# Notebook: an antibody Fv against a DUF1488 domain-containing protein

The target was a DUF1488 domain-containing protein from the bacterium Parashewanella; the sequence used may be a single domain of it. DUF marks a domain of unknown function. The binder was an antibody Fv, a heavy-chain variable domain paired with a light-chain one. All structures here were modelled, and whether each mutation helped or hurt binding was computed, never checked by experiment.

Target sequence: MNQSVIFTDSLEFNTKQNTIKFTAQSMGVDIPCYISTKQLSALLNEKVEPEKAMEVAESFRFDIEEHFEEKIDAEEFDENGAVFY

Starting Fv, the first baseline: VH: EVQLQESGPSLVKPSQTLSLTCSVTGDSIKIYLLSWIRKFPGNKLEYMGYILSSGKTNYHPSLKSRISITRDTSKNQYYLQLNSVTTEDTATYYCARDLIRYWGQGTSVTVSS VL: DIVLTQSPATLSVTPGDSVSLSCRASQSIGTRLHWYQQKSHESPRLLIKYASTLLSGIPSRFSGSGSGTDFTLSINSVETEDFGMYFCQQSRTLPLTFGGGTKLEIK

Predicted complex (target, then binder):
């Protein structure tokens, strides 16, 4: 069974913006998906320090990717084709 | 430095409820996913489910009607409750953190009359 | 559920042999396949994450390859400490599932 969206394994942390980039693939096109440490903190109702952000994102990976997939399916892209959490 | 330790009864009678505790030291449980996994006689592993800090859970479909995973952040503990057990629930039970990256030591549970 | 089929069930070898353990998924899981070693009365130990990434502290004689549905764990020149059970596990789709295991034993 083909899925409409597949996430690659890499996560990237941007220290300037305190964001974590997930990369989705749909129909051969890469779709960048971003979640900030503030958004991680809100998701967990706990403060997430930047040095723990990657570990936390890995721990909640399925839930975060499911949210991004829902936005991709709903075509909630910004002007550059990116998805924000 | 993070340590997980399971505790609970080693013997449970059929039809009763199995209750286990996972005690975590070395870090707070508030921001991490916690999973329960079991290993049956014969070396077969089953992922039972997880709980998030938000309280959201996901359970193996075959267990969904009988399983409950809960937590108490003030005690830094997670709990497994498995209702209506049978001899087929005899297994070693593990708690694990970070998509089963960090495992507890395991606790052996026998379901027998 | 995604079924992971490991083969062979038992692999009998002499120390110094090189071996390959197979894990086949019932549908594509990308590279979200992880390998564990478990010795008697111990918790599983993660060896390789995401098909090919070797964990810190794991000997370089271990390696992993594959994507999609076919995955391989290779041990170059088996040592006596390597005997035990090996499990693959997928993290693409919930519920997380494990293979049935391969027992690596001394010939």
């Amino acid at each position: 069974m083909n899925q409409s969206v597949i996430f690659t394994d890499s996560l990237e942390f941007n220290t300037k913006q305190n964001t974590i980039k997930f990369t989705a693939q749909s129909m051969g096109v890469d779709i960048p998906c971003y979640i900030s440490t503030k958004q991680l903190s809100a998701l967990l109702n706990e403060k997430v320090e930047p040095e723990k952000a990657m570990e936390v994102a890995e721990s909640f990976r399925f839930d975060i990717e499911e949210h991004f997939e829902e936005k991709i399916d709903a075509e909630e892209f910004d002007e550059n084709g990116a998805v924000f959490y | 430095e993070v340590q997980l330790q399971e505790s609970g009864p080693s013997l449970v009678k059929p039809s009763q409820t199995l209750s286990l505790t996972c005690s975590v030291t070395g870090d707070s449980i508030k921001i991490y996913l916690l999973s329960w996994i079991r290993k049956f006689p014969g070396n077969k592993l089953e992922y039972m489910g997880y709980i998030l800090s938000s309280g959201k859970t996901n359970y193996h479909p075959s267990l969904k009607s009988r399983i409950s995973i809960t937590r108490d952040t003030s005690k830094n503990q997670y709990y497994l409750q498995l209702n209506s057990v049978t001899t087929e629930d005899t297994a070693t039970y593990y708690c694990a953190r970070d998509l089963i990256r960090y495992w507890g030591q395991g606790t052996s549970v026998t379901v027998s009359s | 559920d995604i079924v992971l089929t490991q083969s062979p069930a038992t692999l009998s070898v002499t120390p110094g042999d090189s071996v390959s353990l197979s894990c086949r998924a019932s549908q594509s899981i990308g590279t979200r396949l992880h390998w564990y070693q478990q010795k008697s009365h111990e918790s599983p130990r993660l060896l390789i994450k995401y098909a090919s990434t070797l964990l810190s502290g794991i000997p370089s004689r271990f390696s992993g390859s594959g994507s999609g549905t076919d995955f391989t764990l290779s041990i170059n020149s088996v040592e006596t400490e390597d005997f035990g059970m090996y499990f693959c596990q997928q993290s693409r789709t919930l519920p997380l599932t494990f293979g049935g295991g391969t027992k690596l034993e001394i010939k």

Residues were numbered sequentially along each chain, so the numbers may differ from standard antibody schemes.

The target site was built mostly from helices, which supplied Leu43, Leu44, Lys52, Glu55, Val56, Glu58, Ser59, Phe60, Arg61, Phe62, Asp63 and Glu65. Strands added Ile6, Phe7 and Gln25, and loops added Thr8, Asp9 and Glu46. It therefore offered greasy patches, notably the phenylalanines, among many acidic groups and a few basic ones. In the starting model, the heavy chain lay mainly over the helices, while the light chain reached Phe62, Glu58, Arg61 and the strand and loop residues near the target's N-terminus.

## 1. Heavy-chain Ser53 and light-chain Arg32

The first mutant carried threonine in place of heavy-chain Ser53 (CDR-H2) and asparagine in place of light-chain Arg32 (CDR-L1). Together they were computed to be unfavorable, and the baseline stayed as it was. In the baseline, the Ser53 side chain hydrogen-bonded to the backbone of target Leu44, and Arg32 formed a salt bridge with target Glu65 while sitting near the like-charged target Arg61. Neither new side chain could be placed reliably. Asparagine is neutral and cannot form a salt bridge, which may be part of the loss, though the two mutations were not separated.

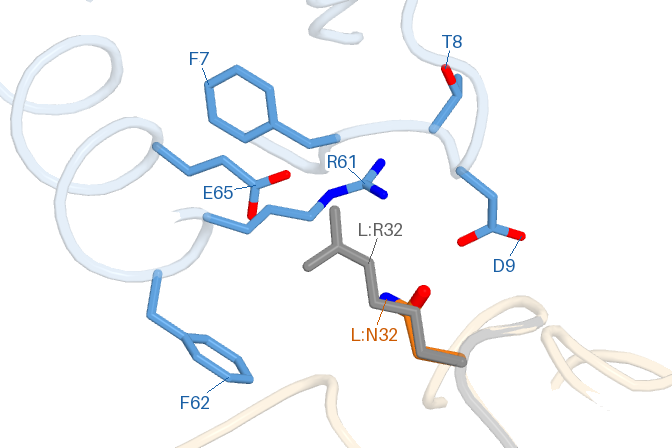
Asparagine in place of light-chain Arg32, laid onto the earlier design's pose, near target Asp9, Arg61, Phe62 and Glu65; old side chain gray, new one orange, target residues blue. In every panel, a dashed line is a polar contact in that particular model; the text goes by what most predictions agree on, which may be fewer bonds.

## 2. Heavy-chain Tyr32 and light-chain Thr31

Next came arginine in place of heavy-chain Tyr32 (CDR-H1) with lysine in place of light-chain Thr31 (CDR-L1). Predicted affinity decreased, so this mutant was dropped. Tyr32 had packed against target Glu55, whereas Thr31 only grazed target Asp9. The model gave no dependable position for either replacement. Both added positive charge near an acidic target residue, yet that did not rescue the pair; perhaps arginine could not stand in for tyrosine's combination of ring and hydroxyl.

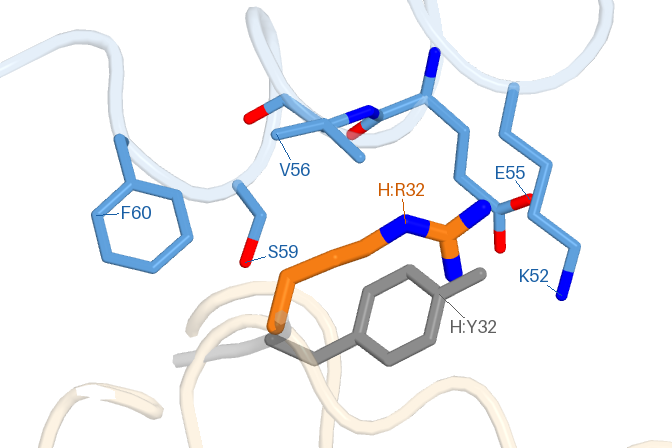
Arginine in place of heavy-chain Tyr32, laid onto the earlier design's pose, near target Lys52, Glu55, Val56, Ser59 and Phe60.

## 3. Heavy-chain Ser53 and light-chain Arg92

This mutant had glycine in place of heavy-chain Ser53 and glutamine in place of light-chain Arg92 (CDR-L3). The predicted effect was negative, and the baseline was kept. Ser53 had bonded to the backbone of target Leu44; Arg92 had hydrogen-bonded to target Gln3 and to the backbone of target Val5. The mutant's contacts at both positions were too uncertain to read. Glycine has no side chain with which to replace serine's hydrogen bond, a likely cost, but glutamine's share of the result remained unknown.

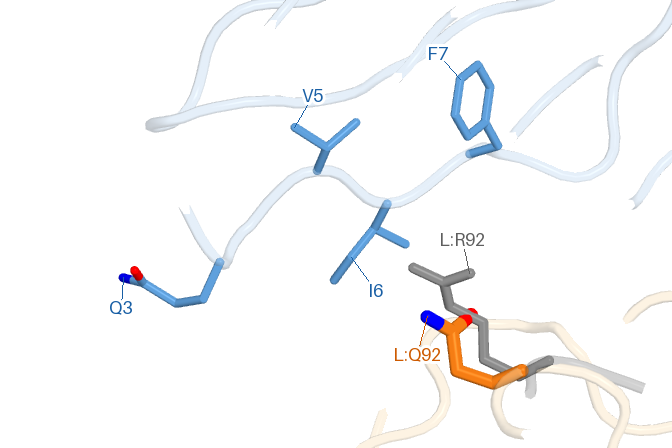
Glutamine in place of light-chain Arg92, near target Gln3, Val5, Ile6 and Phe7.

## 4. Heavy-chain Arg97 and light-chain Ser91

Proline in place of heavy-chain Arg97 (CDR-H3) was combined with leucine in place of light-chain Ser91 (CDR-L3). The pair was computed to be favorable, and this mutant became the new baseline. Arg97 had formed a salt bridge with target Glu55; Pro97 made no steady contact. Ser91 had packed on target Phe62, which Leu91 touched only lightly. Elsewhere, heavy-chain Asp27 lost its salt bridge with target Lys52, and heavy-chain Ile31 stopped packing on target Glu46 and Val56. In exchange, heavy-chain Tyr32 now packed on target Leu44 and Val56 as well. That broader greasy contact may have outweighed the lost charge pairs, but neither mutation could be credited alone.

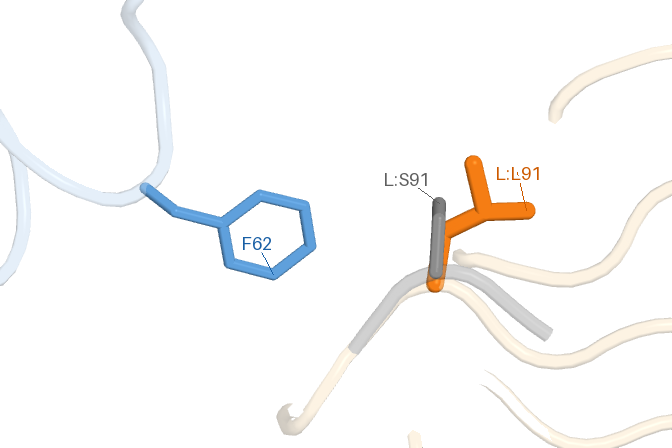
Leucine in place of light-chain Ser91, near target Phe62.

## 5. Heavy-chain Tyr32

A single mutation followed: phenylalanine in place of heavy-chain Tyr32. It was expected to hurt badly, and the baseline was unchanged. Tyr32 packed on target Leu44, Glu55, Val56 and Ser59, and phenylalanine could not be placed with confidence. The two side chains differ only by tyrosine's hydroxyl, so that group presumably mattered. The contacts did not show how, since Tyr32 had no listed hydrogen bond to the target.

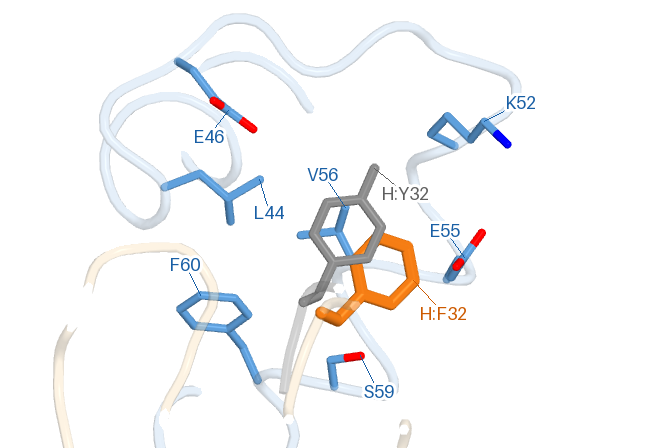
Phenylalanine in place of heavy-chain Tyr32, laid onto the earlier design's pose, near target Leu44, Glu55, Val56, Ser59 and Phe60.

## 6. Heavy-chain Leu33 and light-chain Thr93

Here glutamine in place of heavy-chain Leu33 (CDR-H1) joined tryptophan in place of light-chain Thr93 (CDR-L3). Predicted affinity decreased sharply, and the mutant was not carried forward. Leu33 had packed on target Ser59, while Thr93 was only at the fringe of target Phe62. Neither replacement settled into a trustworthy position. Glutamine is more polar than leucine and may have suited this packed spot poorly; tryptophan's much greater bulk was an equally untested suspect.

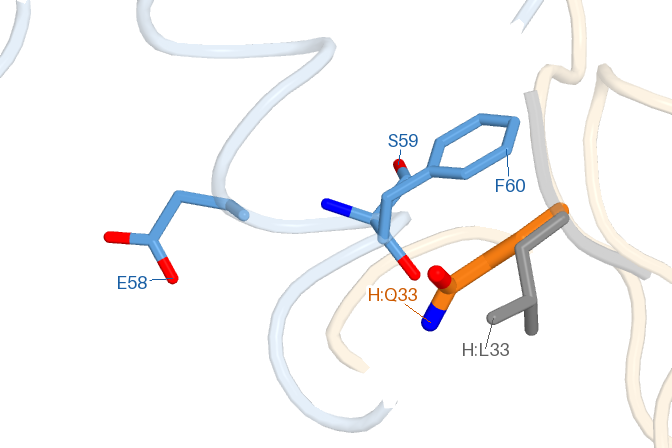
Glutamine in place of heavy-chain Leu33, laid onto the earlier design's pose, near target Glu58, Ser59 and Phe60.

## 7. Heavy-chain Tyr32 and light-chain Thr93

Arginine in place of heavy-chain Tyr32 was tried on the newer baseline, now beside proline in place of light-chain Thr93. The predicted effect was strongly negative, so the baseline stood. Tyr32 had spanned target Leu44, Glu55, Val56 and Ser59, and Thr93 had made only slight contact with target Phe62. Both new side chains lacked a reliable pose. Losing tyrosine's ring and hydroxyl together was the likelier cause, given how much more of the target Tyr32 touched, though proline was not tested alone.

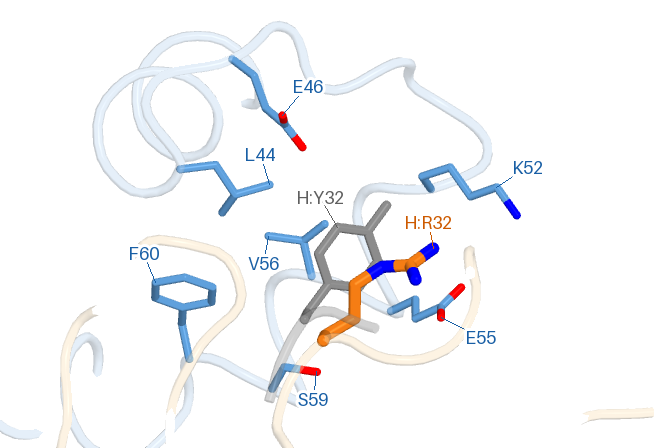
Arginine in place of heavy-chain Tyr32, laid onto the earlier design's pose, near target Leu44, Glu46, Lys52, Glu55 and Val56.

## 8. Heavy-chain Leu52 and light-chain Leu91

The next mutant paired asparagine in place of heavy-chain Leu52 (CDR-H2) with alanine in place of light-chain Leu91. Predicted affinity was essentially unchanged, and the baseline was retained. Asn52 still packed on target Phe60, as Leu52 had, and added a hydrogen bond to target Asp63. Ala91 touched target Phe62 as lightly as Leu91 had. Heavy-chain Ile31 gained packing on target Glu55 and Val56, and heavy-chain Ser53 gained a hydrogen bond to target Ser59, but Tyr32 lost its packing on target Leu44 and Val56. These gains and losses may simply have balanced.

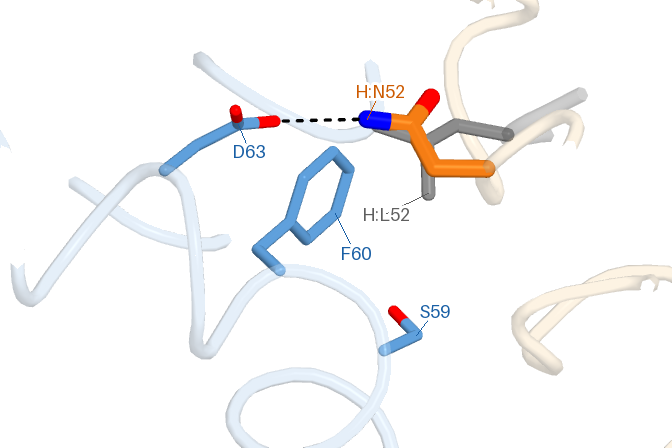
Asparagine in place of heavy-chain Leu52, near target Ser59, Phe60 and Asp63.

## 9. Heavy-chain Ile100

Asparagine in place of heavy-chain Ile100 (CDR-H3) was tested alone. It was computed to be highly unfavorable, and the baseline did not change. Ile100 had no steady contact with the target, so no lost interaction explained the drop, and the mutant's own pose was unreliable. One possibility is that a greasy residue here supported the antibody itself rather than touching the target.

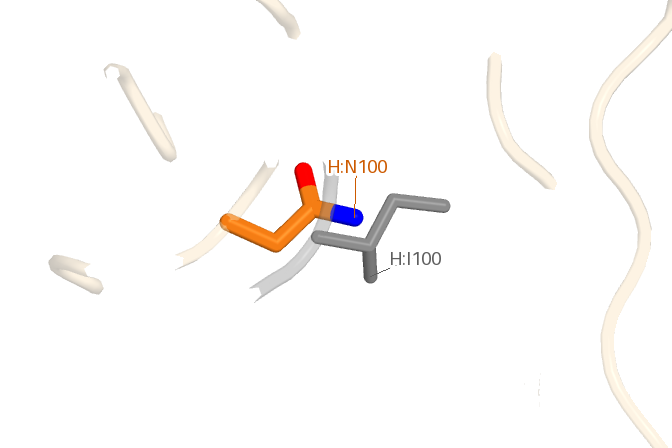
Asparagine in place of heavy-chain Ile100, with no target residue close enough to be drawn.

## 10. Heavy-chain Ser53 and light-chain Leu96

Aspartate in place of heavy-chain Ser53 came with alanine in place of light-chain Leu96 (CDR-L3). The pair was expected to hurt a great deal and was set aside. By this stage Ser53 only brushed target Leu44 and Phe60, while Leu96 packed firmly on target Phe62. The model could not position either new residue dependably. Alanine is much smaller than leucine and probably gave up greasy contact with Phe62, but aspartate's new charge could have contributed too.

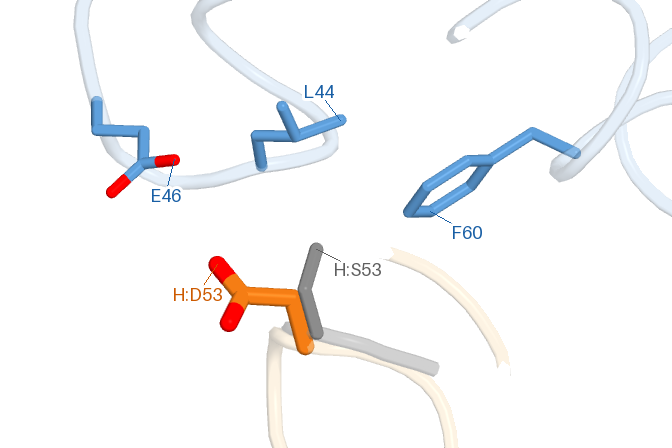
Aspartate in place of heavy-chain Ser53, laid onto the earlier design's pose, near target Leu44, Glu46 and Phe60.

## 11. Heavy-chain Ser54 and light-chain Gly30

Asparagine in place of heavy-chain Ser54 (CDR-H2) was joined by phenylalanine in place of light-chain Gly30 (CDR-L1). Predicted affinity increased, and the mutant became the baseline. Ser54 had packed on target Phe60; Asn54 kept that contact, and its side chain also hydrogen-bonded to the backbone of target Leu43. Gly30 had made no steady contact, whereas Phe30 packed on target Ile6. Both sites gained a contact, which plausibly explains the improvement, though not how it was shared.

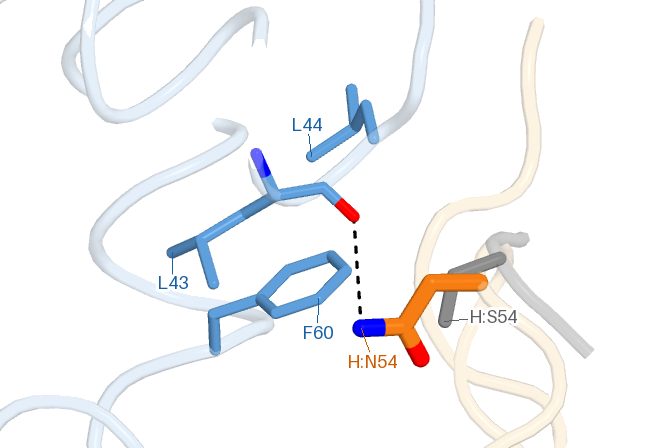
Asparagine in place of heavy-chain Ser54, near target Leu43, Leu44 and Phe60.

## 12. Heavy-chain Leu33 and Asp98

Two heavy-chain mutations were combined: glycine in place of Leu33 and leucine in place of Asp98 (CDR-H3). The predicted effect was negative, and the baseline was kept. Gly33 lost the packing on target Ser59. Asp98 had hydrogen-bonded to that same serine despite sitting near the like-charged target Glu55; Leu98 packed on Ser59 instead. Heavy-chain Leu99 gained packing on target Glu58, while light-chain Arg32 lost a hydrogen bond to the backbone of target Phe7. Leucine cannot replace aspartate's side-chain hydrogen bond, which may have cost more than the new packing returned.

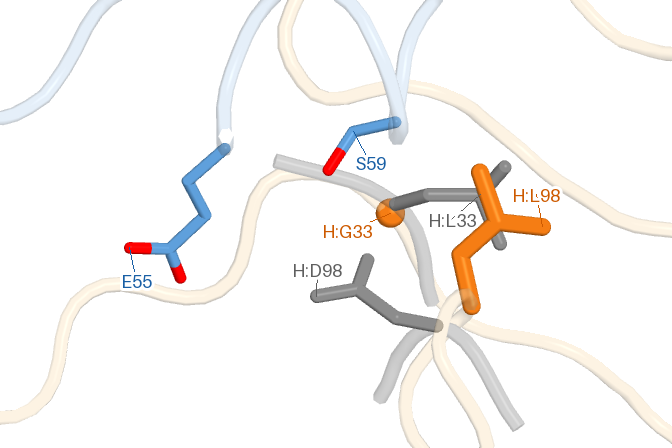
Leucine in place of heavy-chain Asp98 and glycine in place of heavy-chain Leu33, near target Glu55 and Ser59.

## 13. Light-chain Tyr50 and Leu94

In the light chain, aspartate replaced Tyr50 (CDR-L2) and tyrosine replaced Leu94 (CDR-L3). This mutant was computed to be far less favorable than the baseline, which remained in place. Tyr50 had hydrogen-bonded to target Glu58, and Leu94 had packed on target Phe62. Neither new contact could be assigned with confidence. Aspartate would have brought negative charge towards the acidic Glu58, a probable penalty, although the change at Leu94 may have added its own.

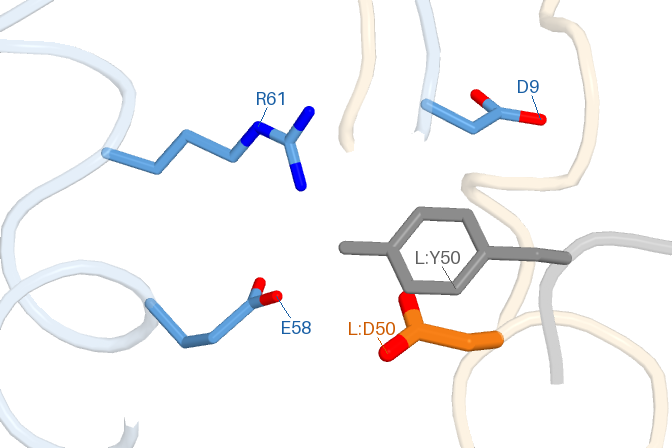
Aspartate in place of light-chain Tyr50, near target Asp9, Glu58 and Arg61.

## 14. Heavy-chain Asp98 and Leu99

Glutamate in place of heavy-chain Asp98 was paired with tryptophan in place of its neighbor, heavy-chain Leu99 (CDR-H3). The predicted gain was large, and this mutant became the baseline. Glu98 kept the hydrogen bond to target Ser59 and no longer sat close to target Glu55. Leu99 had made no steady contact, but Trp99 packed on target Ser59 and Phe62 and its side chain hydrogen-bonded to the backbone of target Glu58. Light-chain Arg32 again lost its bond to the backbone of Phe7. Tryptophan's large aromatic surface was probably important, but the two mutations were never split.

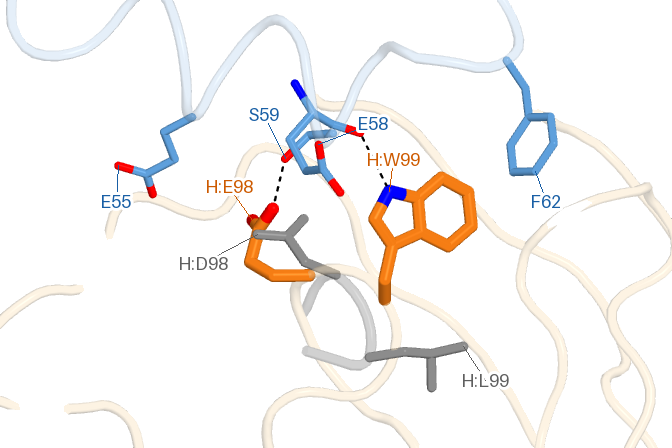
Tryptophan in place of heavy-chain Leu99 and glutamate in place of heavy-chain Asp98, near target Glu55, Glu58, Ser59 and Phe62.

## 15. Light-chain Arg92

Glutamine in place of light-chain Arg92 returned, this time alone. It was expected to help, and the mutant became the baseline. Arg92 had only skimmed target Ile6, Phe7 and Phe62. The Gln92 side chain hydrogen-bonded to the backbone of Phe7, and its own backbone bonded to target Arg61, as did the backbone of light-chain Leu91. Light-chain Arg32 gave up salt bridges with target Asp9 and Glu65 but packed on Asp9. Neutral, polar glutamine may have suited this spot beside Arg61 better than a second positive charge.

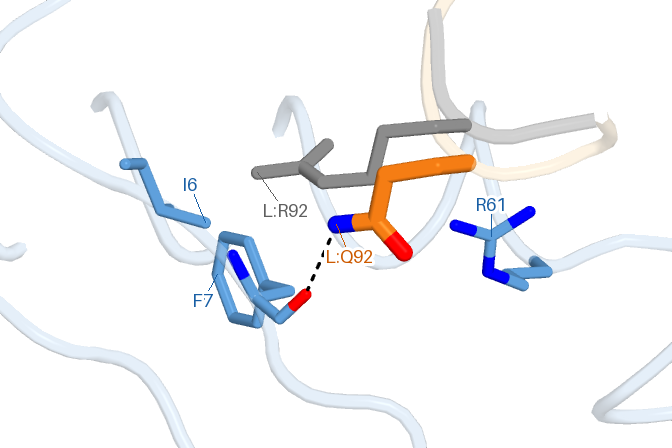
Glutamine in place of light-chain Arg92, near target Ile6, Phe7 and Arg61.

## 16. Light-chain Tyr50

Isoleucine in place of light-chain Tyr50 was tested by itself. Predicted affinity barely moved, and the baseline was retained. Tyr50 had hydrogen-bonded to target Glu58; Ile50 made no steady contact. That bond therefore seems to have contributed little to the prediction.

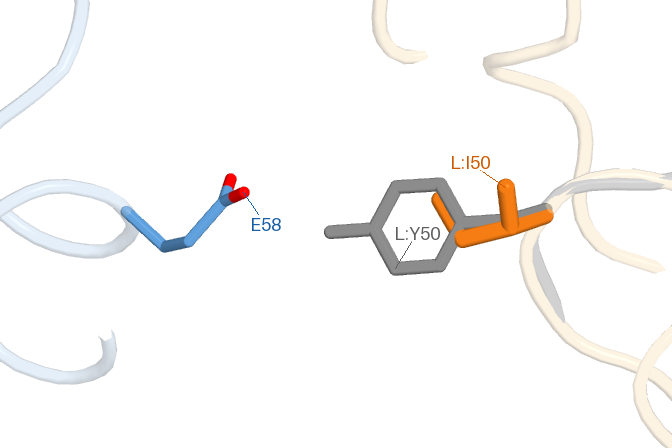
Isoleucine in place of light-chain Tyr50, near target Glu58.

## The best design

The mutant from trial 15 finished as the overall best, with predicted affinity far above that of the starting Fv. It carried Pro97, Asn54, Glu98 and Trp99 in the heavy chain and Leu91, Phe30 and Gln92 in the light chain.

Final Fv: VH: EVQLQESGPSLVKPSQTLSLTCSVTGDSIKIYLLSWIRKFPGNKLEYMGYILSNGKTNYHPSLKSRISITRDTSKNQYYLQLNSVTTEDTATYYCAPEWIRYWGQGTSVTVSS VL: DIVLTQSPATLSVTPGDSVSLSCRASQSIFTRLHWYQQKSHESPRLLIKYASTLLSGIPSRFSGSGSGTDFTLSINSVETEDFGMYFCQQLQTLPLTFGGGTKLEIK

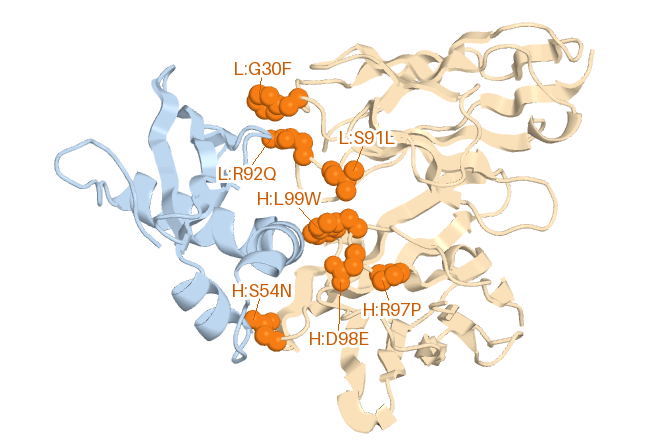
The whole final complex, with the target pale blue, the binder pale orange, and the side chains that differ from the start shown as orange spheres.

## What this target wanted from a binder

The predictions favored an aromatic anchor from CDR-H3: tryptophan at heavy-chain 99, over target Ser59 and Phe62. It was tested only alongside glutamate at 98, which kept a hydrogen bond to Ser59. Heavy-chain Tyr32 looked hard to replace. Phenylalanine alone was strongly unfavorable, and arginine did poorly in both of its pairings, so the predictions favored keeping the ring and hydroxyl together.

Around target Phe60, asparagine at heavy-chain 54 was favored in combination, while position 52 appeared to tolerate either leucine or asparagine. Leucine at heavy-chain 33 was the safer choice, since glutamine and glycine both appeared in unfavorable pairs. Heavy-chain Ile100 was best left greasy, even without a target contact of its own.

On the light chain, phenylalanine at 30 gave target Ile6 a greasy partner, though its benefit was not isolated. Glutamine at 92 was favored when tested alone in the later baseline; its earlier failure came with glycine at heavy-chain 53. Leucines at 94 and 96 packed on target Phe62, and pairs that changed either one fared badly. At position 50, a neutral side chain seemed sufficient, while aspartate near target Glu58 was best avoided.